Edits to an antibody Fv against a Paraburkholderia DUF4431 domain-containing protein

The target was a DUF4431 domain-containing protein from Paraburkholderia.

Target sequence: MKQTGLFLLLAASAVTAQAQSCPHGSPVRVTGDVPAAISYDMFTRLYPLKADVLARMAAAQQVTMIHDGTVLCTIDDDGVPSPDAVLVAGPQGRMNYWLSRAAVQPLRQ

Starting Fv, numbered sequentially along each chain: VH: EVQLVESGGGLVQPGGSLRLSCAASGFTLHTGIINWVRQAPGKGLEWVSWILLWIVYTYYADSVKGRFTISRDNAKNSLSLQMNSLRDEDTAVYYCARFIRKGMPDEEDVWGQGTTVTVSS VL: DIQMTQSPSSVSASVGDRVTITCRASQGISDYLAWYQQKPGKAPKFLIYAASNLDSGVPSRFSGSGSGTDFTLTISSLQPEDFATYYCLQDYDLLFTFGGGTKVEIK

Folding the sequences together gives this model.
């Protein structure tokens, strides 16, 4: 099992939790492997999680998985306000995702 | 003809490890959910874990969480179940299976014939 | 966790009898319930998905019903090949659960 070459752990998870600067939000750490949706509409259809919905949406490329311990930047402005969801910049910065607010832990600034 | 074939079962001492394999033929393991299910001698079926293949998302029964890990071997069109810290209660026939599911009606139910794991001193 | 209580644990019956097996979920699971048949030494065989939809090739004497928490598998006229153990499976959320099984035996 080797994904180190694929996504280059730019920061070690818990050991370097304060390494990332977030110009438009705050750094957060994902707790547990968590599905993340490509839009807010997809997020509202994804949760609460059911295996069949997750499988169907993954096959349609509407959701991805974010690994436990990943550090990402939130995007605080211009999003849909929701107590249940948070918008983050993706691990490589190419796409933004919506994920459960319960699945993120704020990092100290 | 679609098939799943389990292998890697055997006799192991408590605290030991085994690695089971689930090989597919007649279809490619690239989408959907594959389950591991076990059955202890004389007992009912117990769901163990599944993997969602497309995004490599896994879920485990509490009884095995932290001890068992599913992984893919794309080169061999197979999955593995790594079983660590084995206990007497893990003794069972282990099946890999693709269930027919609500919302995915074009998938066919496929079960292997099982592989036997015996955990004994 | 969603618990599945299956009853009876066994039933003795004769060929031609009507057999009814029930599963009760500890919470609502809509129609996310499947039924399986298993003969000794064999892998389980799929019968019904989504509570009531028979798999192709399953004889019409099998039927499933229910929604929410209470589900029933019925064999309208038992045949010799139907002596087996039957299991329900819920796949409502991320954790799947089998019922305890019902052994259908020759009287």
């Amino acid at each position: 099992m080797k994904q180190t070459g694929l996504f280059l752990l730019l920061a070690a998870s818990a050991v370097t939790a304060q390494a990332q600067s977030c110009p438009h939000g705050s750094p957060v750490r994902v707790t547990g492997d968590v599905p993340a949706a490509i839009s807010y509409d997809m997020f509202t259809r994804l949760y609460p999680l059911k295996a069949d919905v997750l499988a169907r949406m993954a096959a349609a490329q509407q959701v991805t998985m974010i690994h436990d311990g990943t550090v990402l930047c939130t995007i605080d402005d211009d999003g849909v306000p929701s107590p249940d969801a948070v918008l983050v910049a993706g691990p490589q910065g190419r796409m933004n995702y919506w994920l459960s607010r319960a699945a993120v832990q704020p990092l100290r600034q | 003809e679609v098939q799943l074939v389990e292998s890697g079962g055997g006799l192991v001492q408590p605290g030991g490890s085994l690695r089971l394999s689930c090989a597919a033929s007649g279809f490619t393991l690239h989408t959907g959910i594959i389950n591991w299910v076990r059955q202890a001698p004389g007992k009912g079926l117990e769901w163990v874990s599944w993997i969602l293949l497309w995004i490599v998302y896994t879920y485990y029964a509490d009884s095995v969480k932290g001890r068992f890990t599913i992984s893919r071997d794309n080169a061999k069109n197979s999955l593995s179940l790594q079983m660590n810290s084995l206990r007497d209660e893990d003794t069972a026939v282990y099946y890999c299976a693709r269930f027919i599911r609500k919302g995915m009606p074009d998938e066919e139910d496929v079960w292997g014939q099982g592989t036997t794991v015996t955990v004994s001193s | 966790d969603i618990q599945m209580t299956q009853s009876p644990s066994s039933v003795s019956a004769s060929v031609g009898d009507r057999v009814t097996i029930t599963c009760r979920a500890s919470q609502g699971i809509s129609d996310y319930l499947a039924w399986y048949q298993q003969k000794p030494g064999k892998a389980p065989k799929f019968l019904i998905y989504a509570a009531s939809n028979l798999d192709s090739g399953v004889p019409s004497r099998f039927s499933g019903s229910g929604s929410g928490t209470d589900f029933t598998l019925t064999i309208s006229s038992l045949q010799p090949e139907d002596f087996a153990t039957y299991y329900c499976l819920q796949d409502y959320d991320l954790l799947f659960t089998f019922g305890g099984g019902t052994k259908v035996e020759i009287k």

All structures and binding effects here were predicted by a model, and experiments might show otherwise.

Trial 1 made heavy W50V+L52G+R101Q in the starting design, the initial reference. All three residues had rested on a target helix: W50 on A51, L52 on L54 and A55, and R101 on D52. The edits greatly weakened predicted affinity. The variant could not be placed reliably on the target. Shrinking two hydrophobic side chains probably removed support for the helix, though no single edit could be blamed.

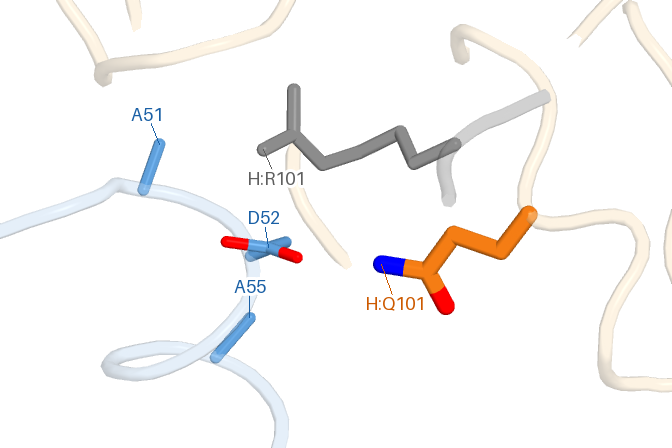
Heavy R101Q overlaid on the reference pose, with the old side chain gray, the new one orange and target A51, D52 and A55 blue. Each close-up shows one of several predicted models, with close polar atoms joined by dashes; some don't hold up in repeat predictions, and the text doesn't count them.

Trial 2 made heavy W50I alone, replacing the CDR-H2 tryptophan that lay against target A51. In the model, this worsened binding sharply. No dependable pose emerged. Since isoleucine is also hydrophobic, the loss suggested that the size or flat shape of the ring mattered, perhaps for bracing neighboring binder residues as well as for meeting the target.

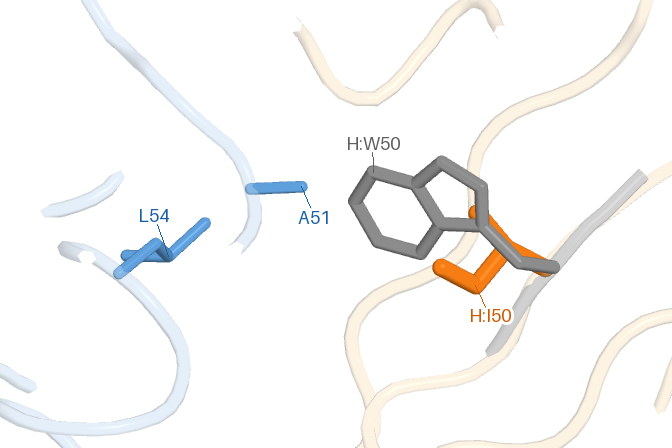
Heavy W50I overlaid on the reference pose, near target A51 and L54.

Trial 3 combined heavy L52D+V56T with light Y92E. Heavy L52 had covered target L54 and A55, heavy V56 had grazed M65, and light Y92 had leaned on K50. Predicted binding strength was far lower than for the reference. The variant's position was uncertain. Burying an aspartate against the nonpolar face of the helix was a plausible cost, although the other edits may have contributed.

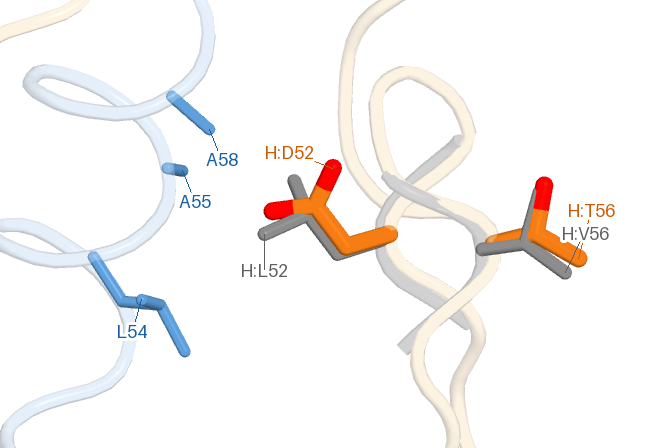
Heavy L52D+V56T overlaid on the reference pose, near target L54, A55 and A58.

Trial 4 made heavy K102G in CDR-H3, where the lysine had only brushed target D52. The edit improved predicted affinity, and the variant became the reference. The glycine itself hardly reached target A55, but heavy T31 and M104 now met target A59, and light Y32 gained packing against target K50. In this background, a more flexible loop may have let the surrounding residues settle closer.

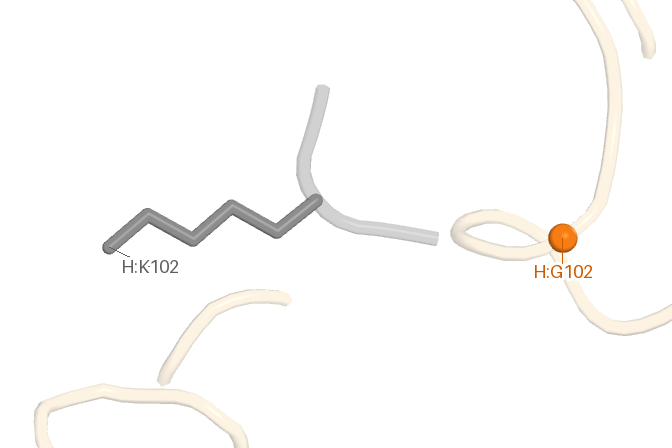
Heavy K102G, with the earlier binder overlaid on the variant's pose.

Trial 5 made heavy I100N+R101E+G103W. I100 had no lasting target contact, R101 had formed a salt bridge with target D52, and G103 had made a backbone hydrogen bond to target R56. Together the edits worsened modelled binding. Heavy N100 and E101 stayed off the target, W103 packed against target A51 and D52 without the bond to R56, and heavy I55 reached target V63. The added packing probably failed to offset the lost polar contacts and a negative charge placed near D52.

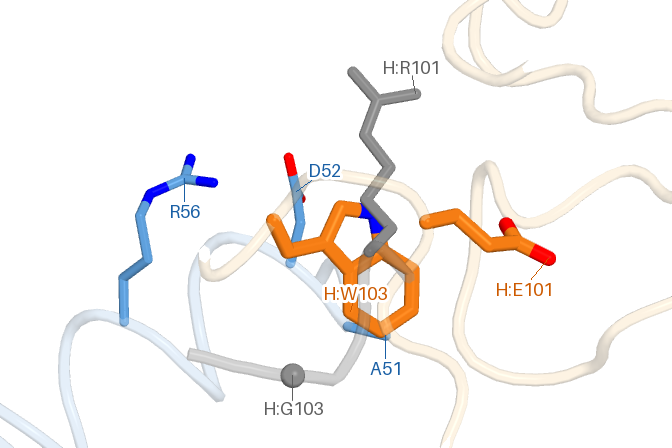
Heavy R101E+G103W near target A51, D52 and R56, with the earlier binder overlaid on the variant's pose.

Trial 6 made heavy I33V+I100K+R101L. I33, in CDR-H1, had sat against target A51 and A55, I100 had no regular partner, and R101 had paired with target D52. Computed binding strength fell far below that of the reference. Heavy V33 scarcely reached the two alanines, K100 made no stable contact, and L101 lay on target A51 and D52 without a salt bridge. Heavy G103 gained a backbone hydrogen bond to D52, while heavy M104 left target A59. Looser packing at heavy 33 was one possible cause, but it was not isolated.

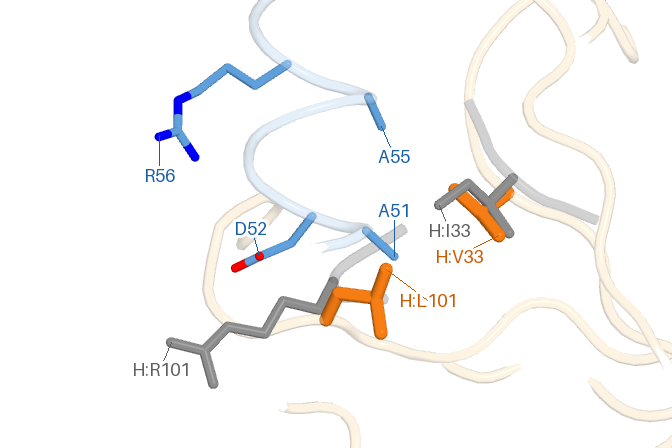
Heavy I33V+R101L beside target A51, D52, A55 and R56.

Trial 7 made light Y32K. This CDR-L1 tyrosine had packed against target K50 and D52 and hydrogen bonded to the latter. The edit severely weakened predicted affinity. No trustworthy pose was obtained. Although lysine could in principle pair with D52, it lacked the ring's broad surface and may have been repelled by K50.

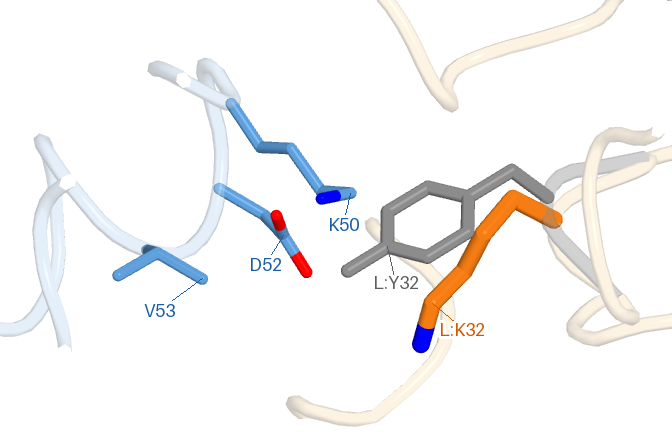
Light Y32K overlaid on the reference pose, near target K50, D52 and V53.

Trial 8 combined heavy I55L+Y57W with light Y32P. Heavy I55 had touched target A58, T64 and M65. Heavy Y57 had covered target D33, P35, L54 and M65 and hydrogen bonded to the D33 backbone, while light Y32 had engaged K50 and D52. The combination was predicted to worsen binding. Heavy L55 lost M65, heavy W57 lost D33 and its hydrogen bond, and light P32 had no persistent contact. The cost may therefore have been spread across all three sites.

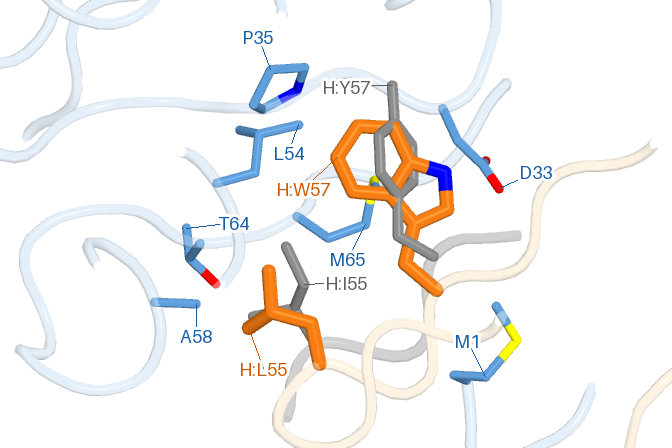
Heavy I55L+Y57W beside target D33, P35, L54, A58, T64 and M65.

Trial 9 combined heavy I100V with light Y32F+L94N. Heavy I100 had no regular contact, light Y32 had met target K50 and D52, and light L94 had rested on target L49, K50 and A51. Predicted binding strength was much lower than for the reference. The complex could not be modelled with confidence. Losing the tyrosine hydroxyl or putting a polar amide in place of the CDR-L3 leucine could each have contributed.

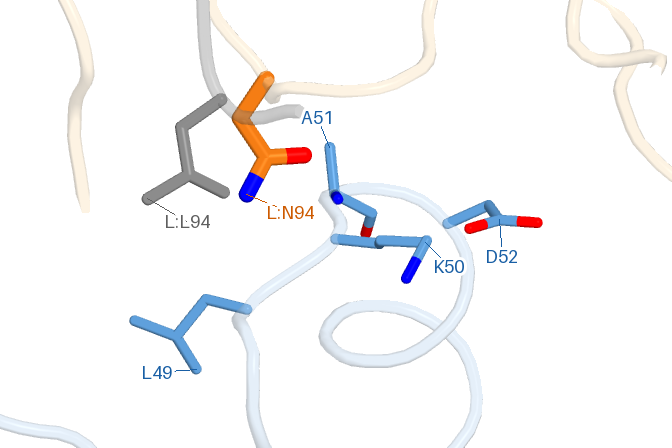
Light L94N overlaid on the reference pose, near target L49, K50, A51 and D52.

Trial 10 combined heavy W54F with light Y32F+Y92G. Heavy W54 had lain on target A58 and hydrogen bonded to its backbone. Both light tyrosines had touched target K50, and Y32 had also bonded to D52. The edits greatly weakened computed affinity, leaving no reliable pose. Neither phenylalanine could supply the earlier hydrogen bonds, and glycine offered K50 no side chain, but these possible costs could not be separated.

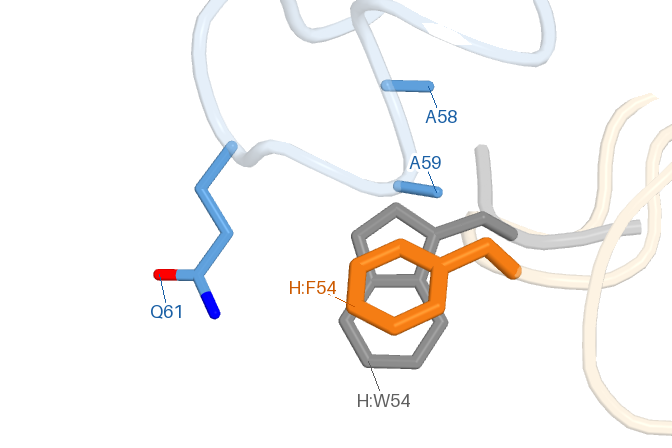
Heavy W54F beside target A58, A59 and Q61.

Trial 11 combined heavy Y57R+R101H with light D93F. Heavy Y57 had spanned target D33, P35, L54 and M65, heavy R101 had paired with D52, and light D93 had skimmed L49 and A51. Modelled binding became far worse. The new contacts could not be assigned. A charged arginine probably suited the largely nonpolar patch under heavy 57 poorly, though the other edits might also have mattered.

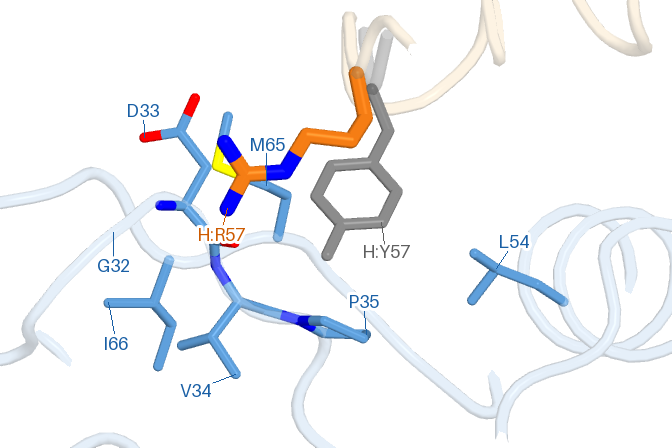
Heavy Y57R overlaid on the reference pose, near target D33, V34, P35, L54 and M65.

Trial 12 made heavy Y57N alone, replacing the ring that covered that patch and bonded to the target D33 backbone. Predicted binding strength was far below that of the reference. Asparagine kept only the contact with target M65. It was apparently too short to bridge the loop, strand and helix residues that the tyrosine had reached at once.

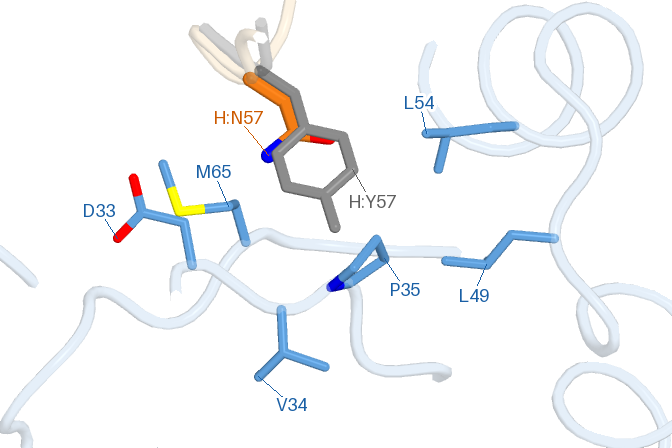
Heavy Y57N beside target D33, V34, P35, L49, L54 and M65.

Trial 13 combined heavy G102A with light Y32R+Y92M. Heavy G102 had just reached target A55, light Y32 had engaged K50 and D52, and light Y92 had lain along K50. The edits strongly weakened predicted affinity. Light R32 formed a salt bridge with D52 but lost K50, light M92 kept K50, and heavy A102 grazed D52. Heavy T31 and M104 both left target A59. The new charge pair seemingly could not make up for the accompanying changes in packing.

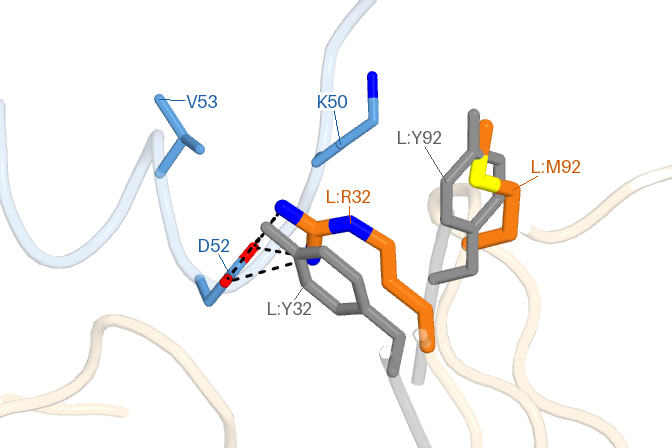
Light Y32R+Y92M beside target K50, D52 and V53.

Trial 14 made heavy H30N+W54A+G102K. H30 had no lasting contact, W54 had packed and hydrogen bonded at target A58, and G102 had brushed target A55. The combination improved modelled binding and became the reference, restoring the original lysine at heavy 102. Heavy A54 still touched A58, without the hydrogen bond, while N30 and K102 had no stable partners. Heavy T31 and M104 lost target A59. The contacts did not explain the gain, although removing a bulky ring may have eased the fit.

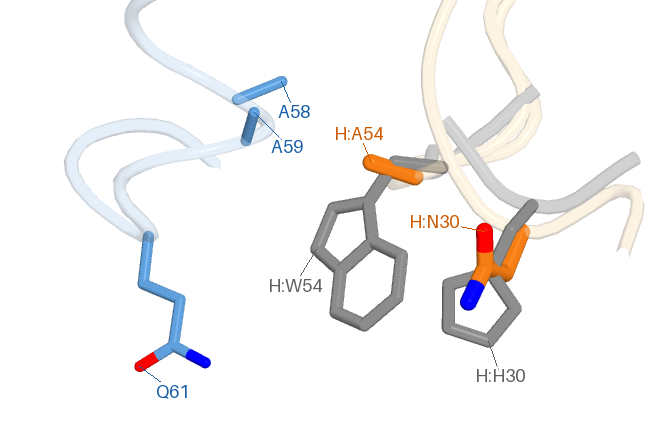
Heavy H30N+W54A with target A58, A59 and Q61.

Trial 15 made heavy I33F, where the isoleucine had packed against target A51 and A55. Predicted binding strength was about level with the reference, which was retained. Phenylalanine met the same two alanines. Their small side chains probably left room for a larger hydrophobic partner but offered it little extra surface.

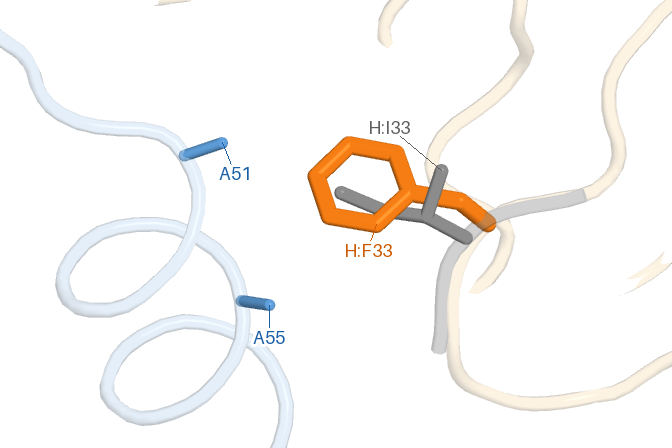
Heavy I33F beside target A51 and A55.

Trial 16 combined heavy L52Y with light D93S+F96R. Heavy L52 had covered target L54, A55 and A58, light D93 had skimmed L49, K50 and A51, and light F96 had rested on A51. The edits greatly weakened predicted affinity. No pose was certain enough to interpret. Crowding by the tyrosine and burial of the arginine beside target A51 were both plausible causes.

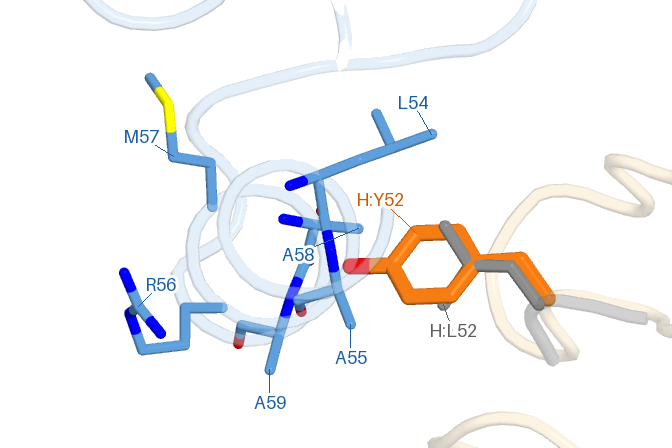
Heavy L52Y overlaid on the reference pose, near target L54 through A59.

Trial 17 made heavy A54Y, replacing the alanine that touched target A58. In the model, this made binding far worse. Yet the tyrosine packed against target A58, A59 and Q61 and hydrogen bonded to Q61, and heavy W50 regained packing on target A51. These added contacts did not account for the loss. A large ring here may have carried a cost in strain or displaced water, consistent with trial 14.

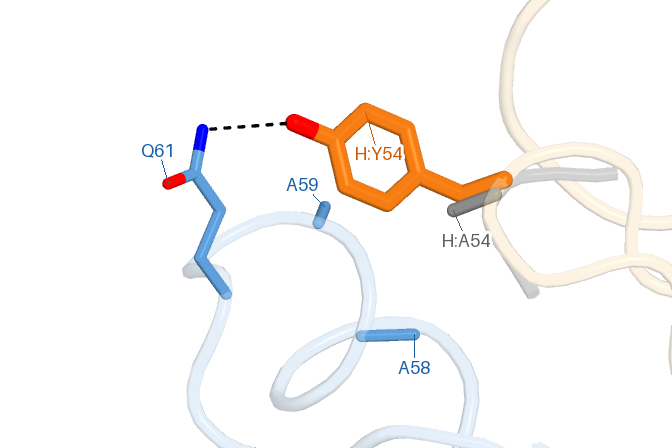
Heavy A54Y beside target A58, A59 and Q61.

Trial 18 made heavy V56D+R101L+M104N. V56 had grazed target M65, R101 had lain against D52, and M104 against R56. Predicted binding strength was higher than for the reference, and the edits were kept. Heavy D56 still grazed M65, L101 packed against D52, and N104 lightly touched D52, A55 and R56. Heavy G103 gained a backbone hydrogen bond to target D52, which may have helped. However, R101L and that bond had also appeared in the much poorer variant of trial 6, so neither could be credited alone.

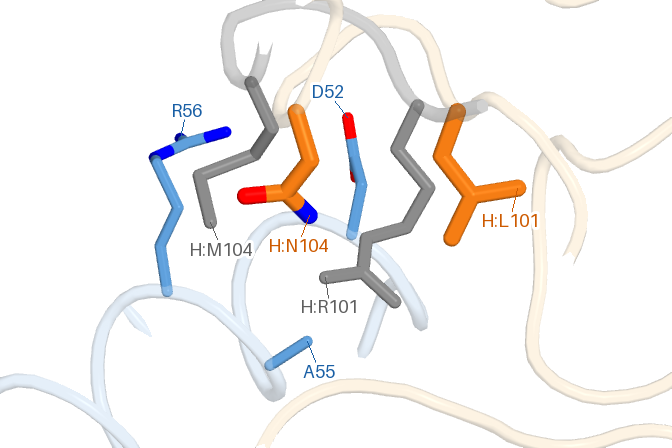
Heavy R101L+M104N beside target D52, A55 and R56.

The best design overall was that of trial 18, which differed from the start by heavy H30N+W54A+V56D+R101L+M104N and kept the light chain unchanged. Its predicted binding was far better than that of the start, and its interface was modelled with confidence.

Final Fv: VH: EVQLVESGGGLVQPGGSLRLSCAASGFTLNTGIINWVRQAPGKGLEWVSWILLAIDYTYYADSVKGRFTISRDNAKNSLSLQMNSLRDEDTAVYYCARFILKGNPDEEDVWGQGTTVTVSS VL: DIQMTQSPSSVSASVGDRVTITCRASQGISDYLAWYQQKPGKAPKFLIYAASNLDSGVPSRFSGSGSGTDFTLTISSLQPEDFATYYCLQDYDLLFTFGGGTKVEIK

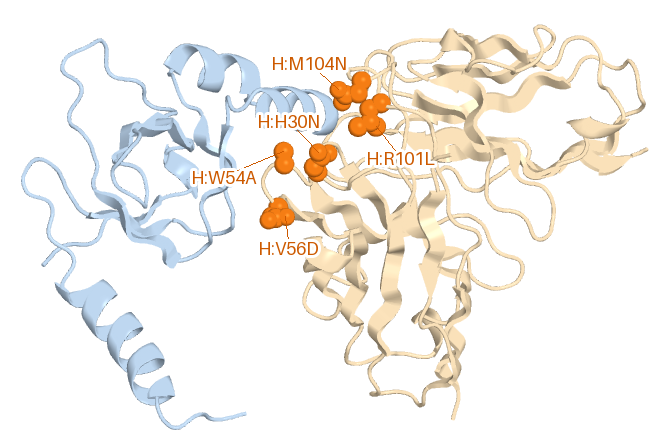
The final complex, with the target pale blue, the binder pale orange and side chains that differ from the start as orange spheres.

Overall, the predictions favored hydrophobic cover for the alanine-rich target helix from A51 to A58, supplied by heavy I33, L52 and I55 and light L94 and F96. Heavy 33 accepted either isoleucine or phenylalanine. Tyrosine was favored at heavy 57, across target D33, P35, L54 and M65, and at light 32, against target K50 and D52. Light Y92 added packing and a hydrogen bond at K50. Tryptophan was strongly preferred to isoleucine at heavy 50, although it was not among the final contacts, whereas heavy 54 did much better with alanine than with tyrosine. Near target D52 and R56, the best design used heavy L101 and backbone hydrogen bonds from heavy G103, with no salt bridge.

The predictions argued against giving up the rings at heavy 50, heavy 57 and light 32, and against adding tyrosine at heavy 54. Less certainly, because the edits came in groups, they disfavored charged or polar side chains at heavy 52, light 94 and light 96, and large changes in size at heavy 52. Preserving the hydrophobic fit appeared to matter more to predicted binding than adding contacts or charge pairs.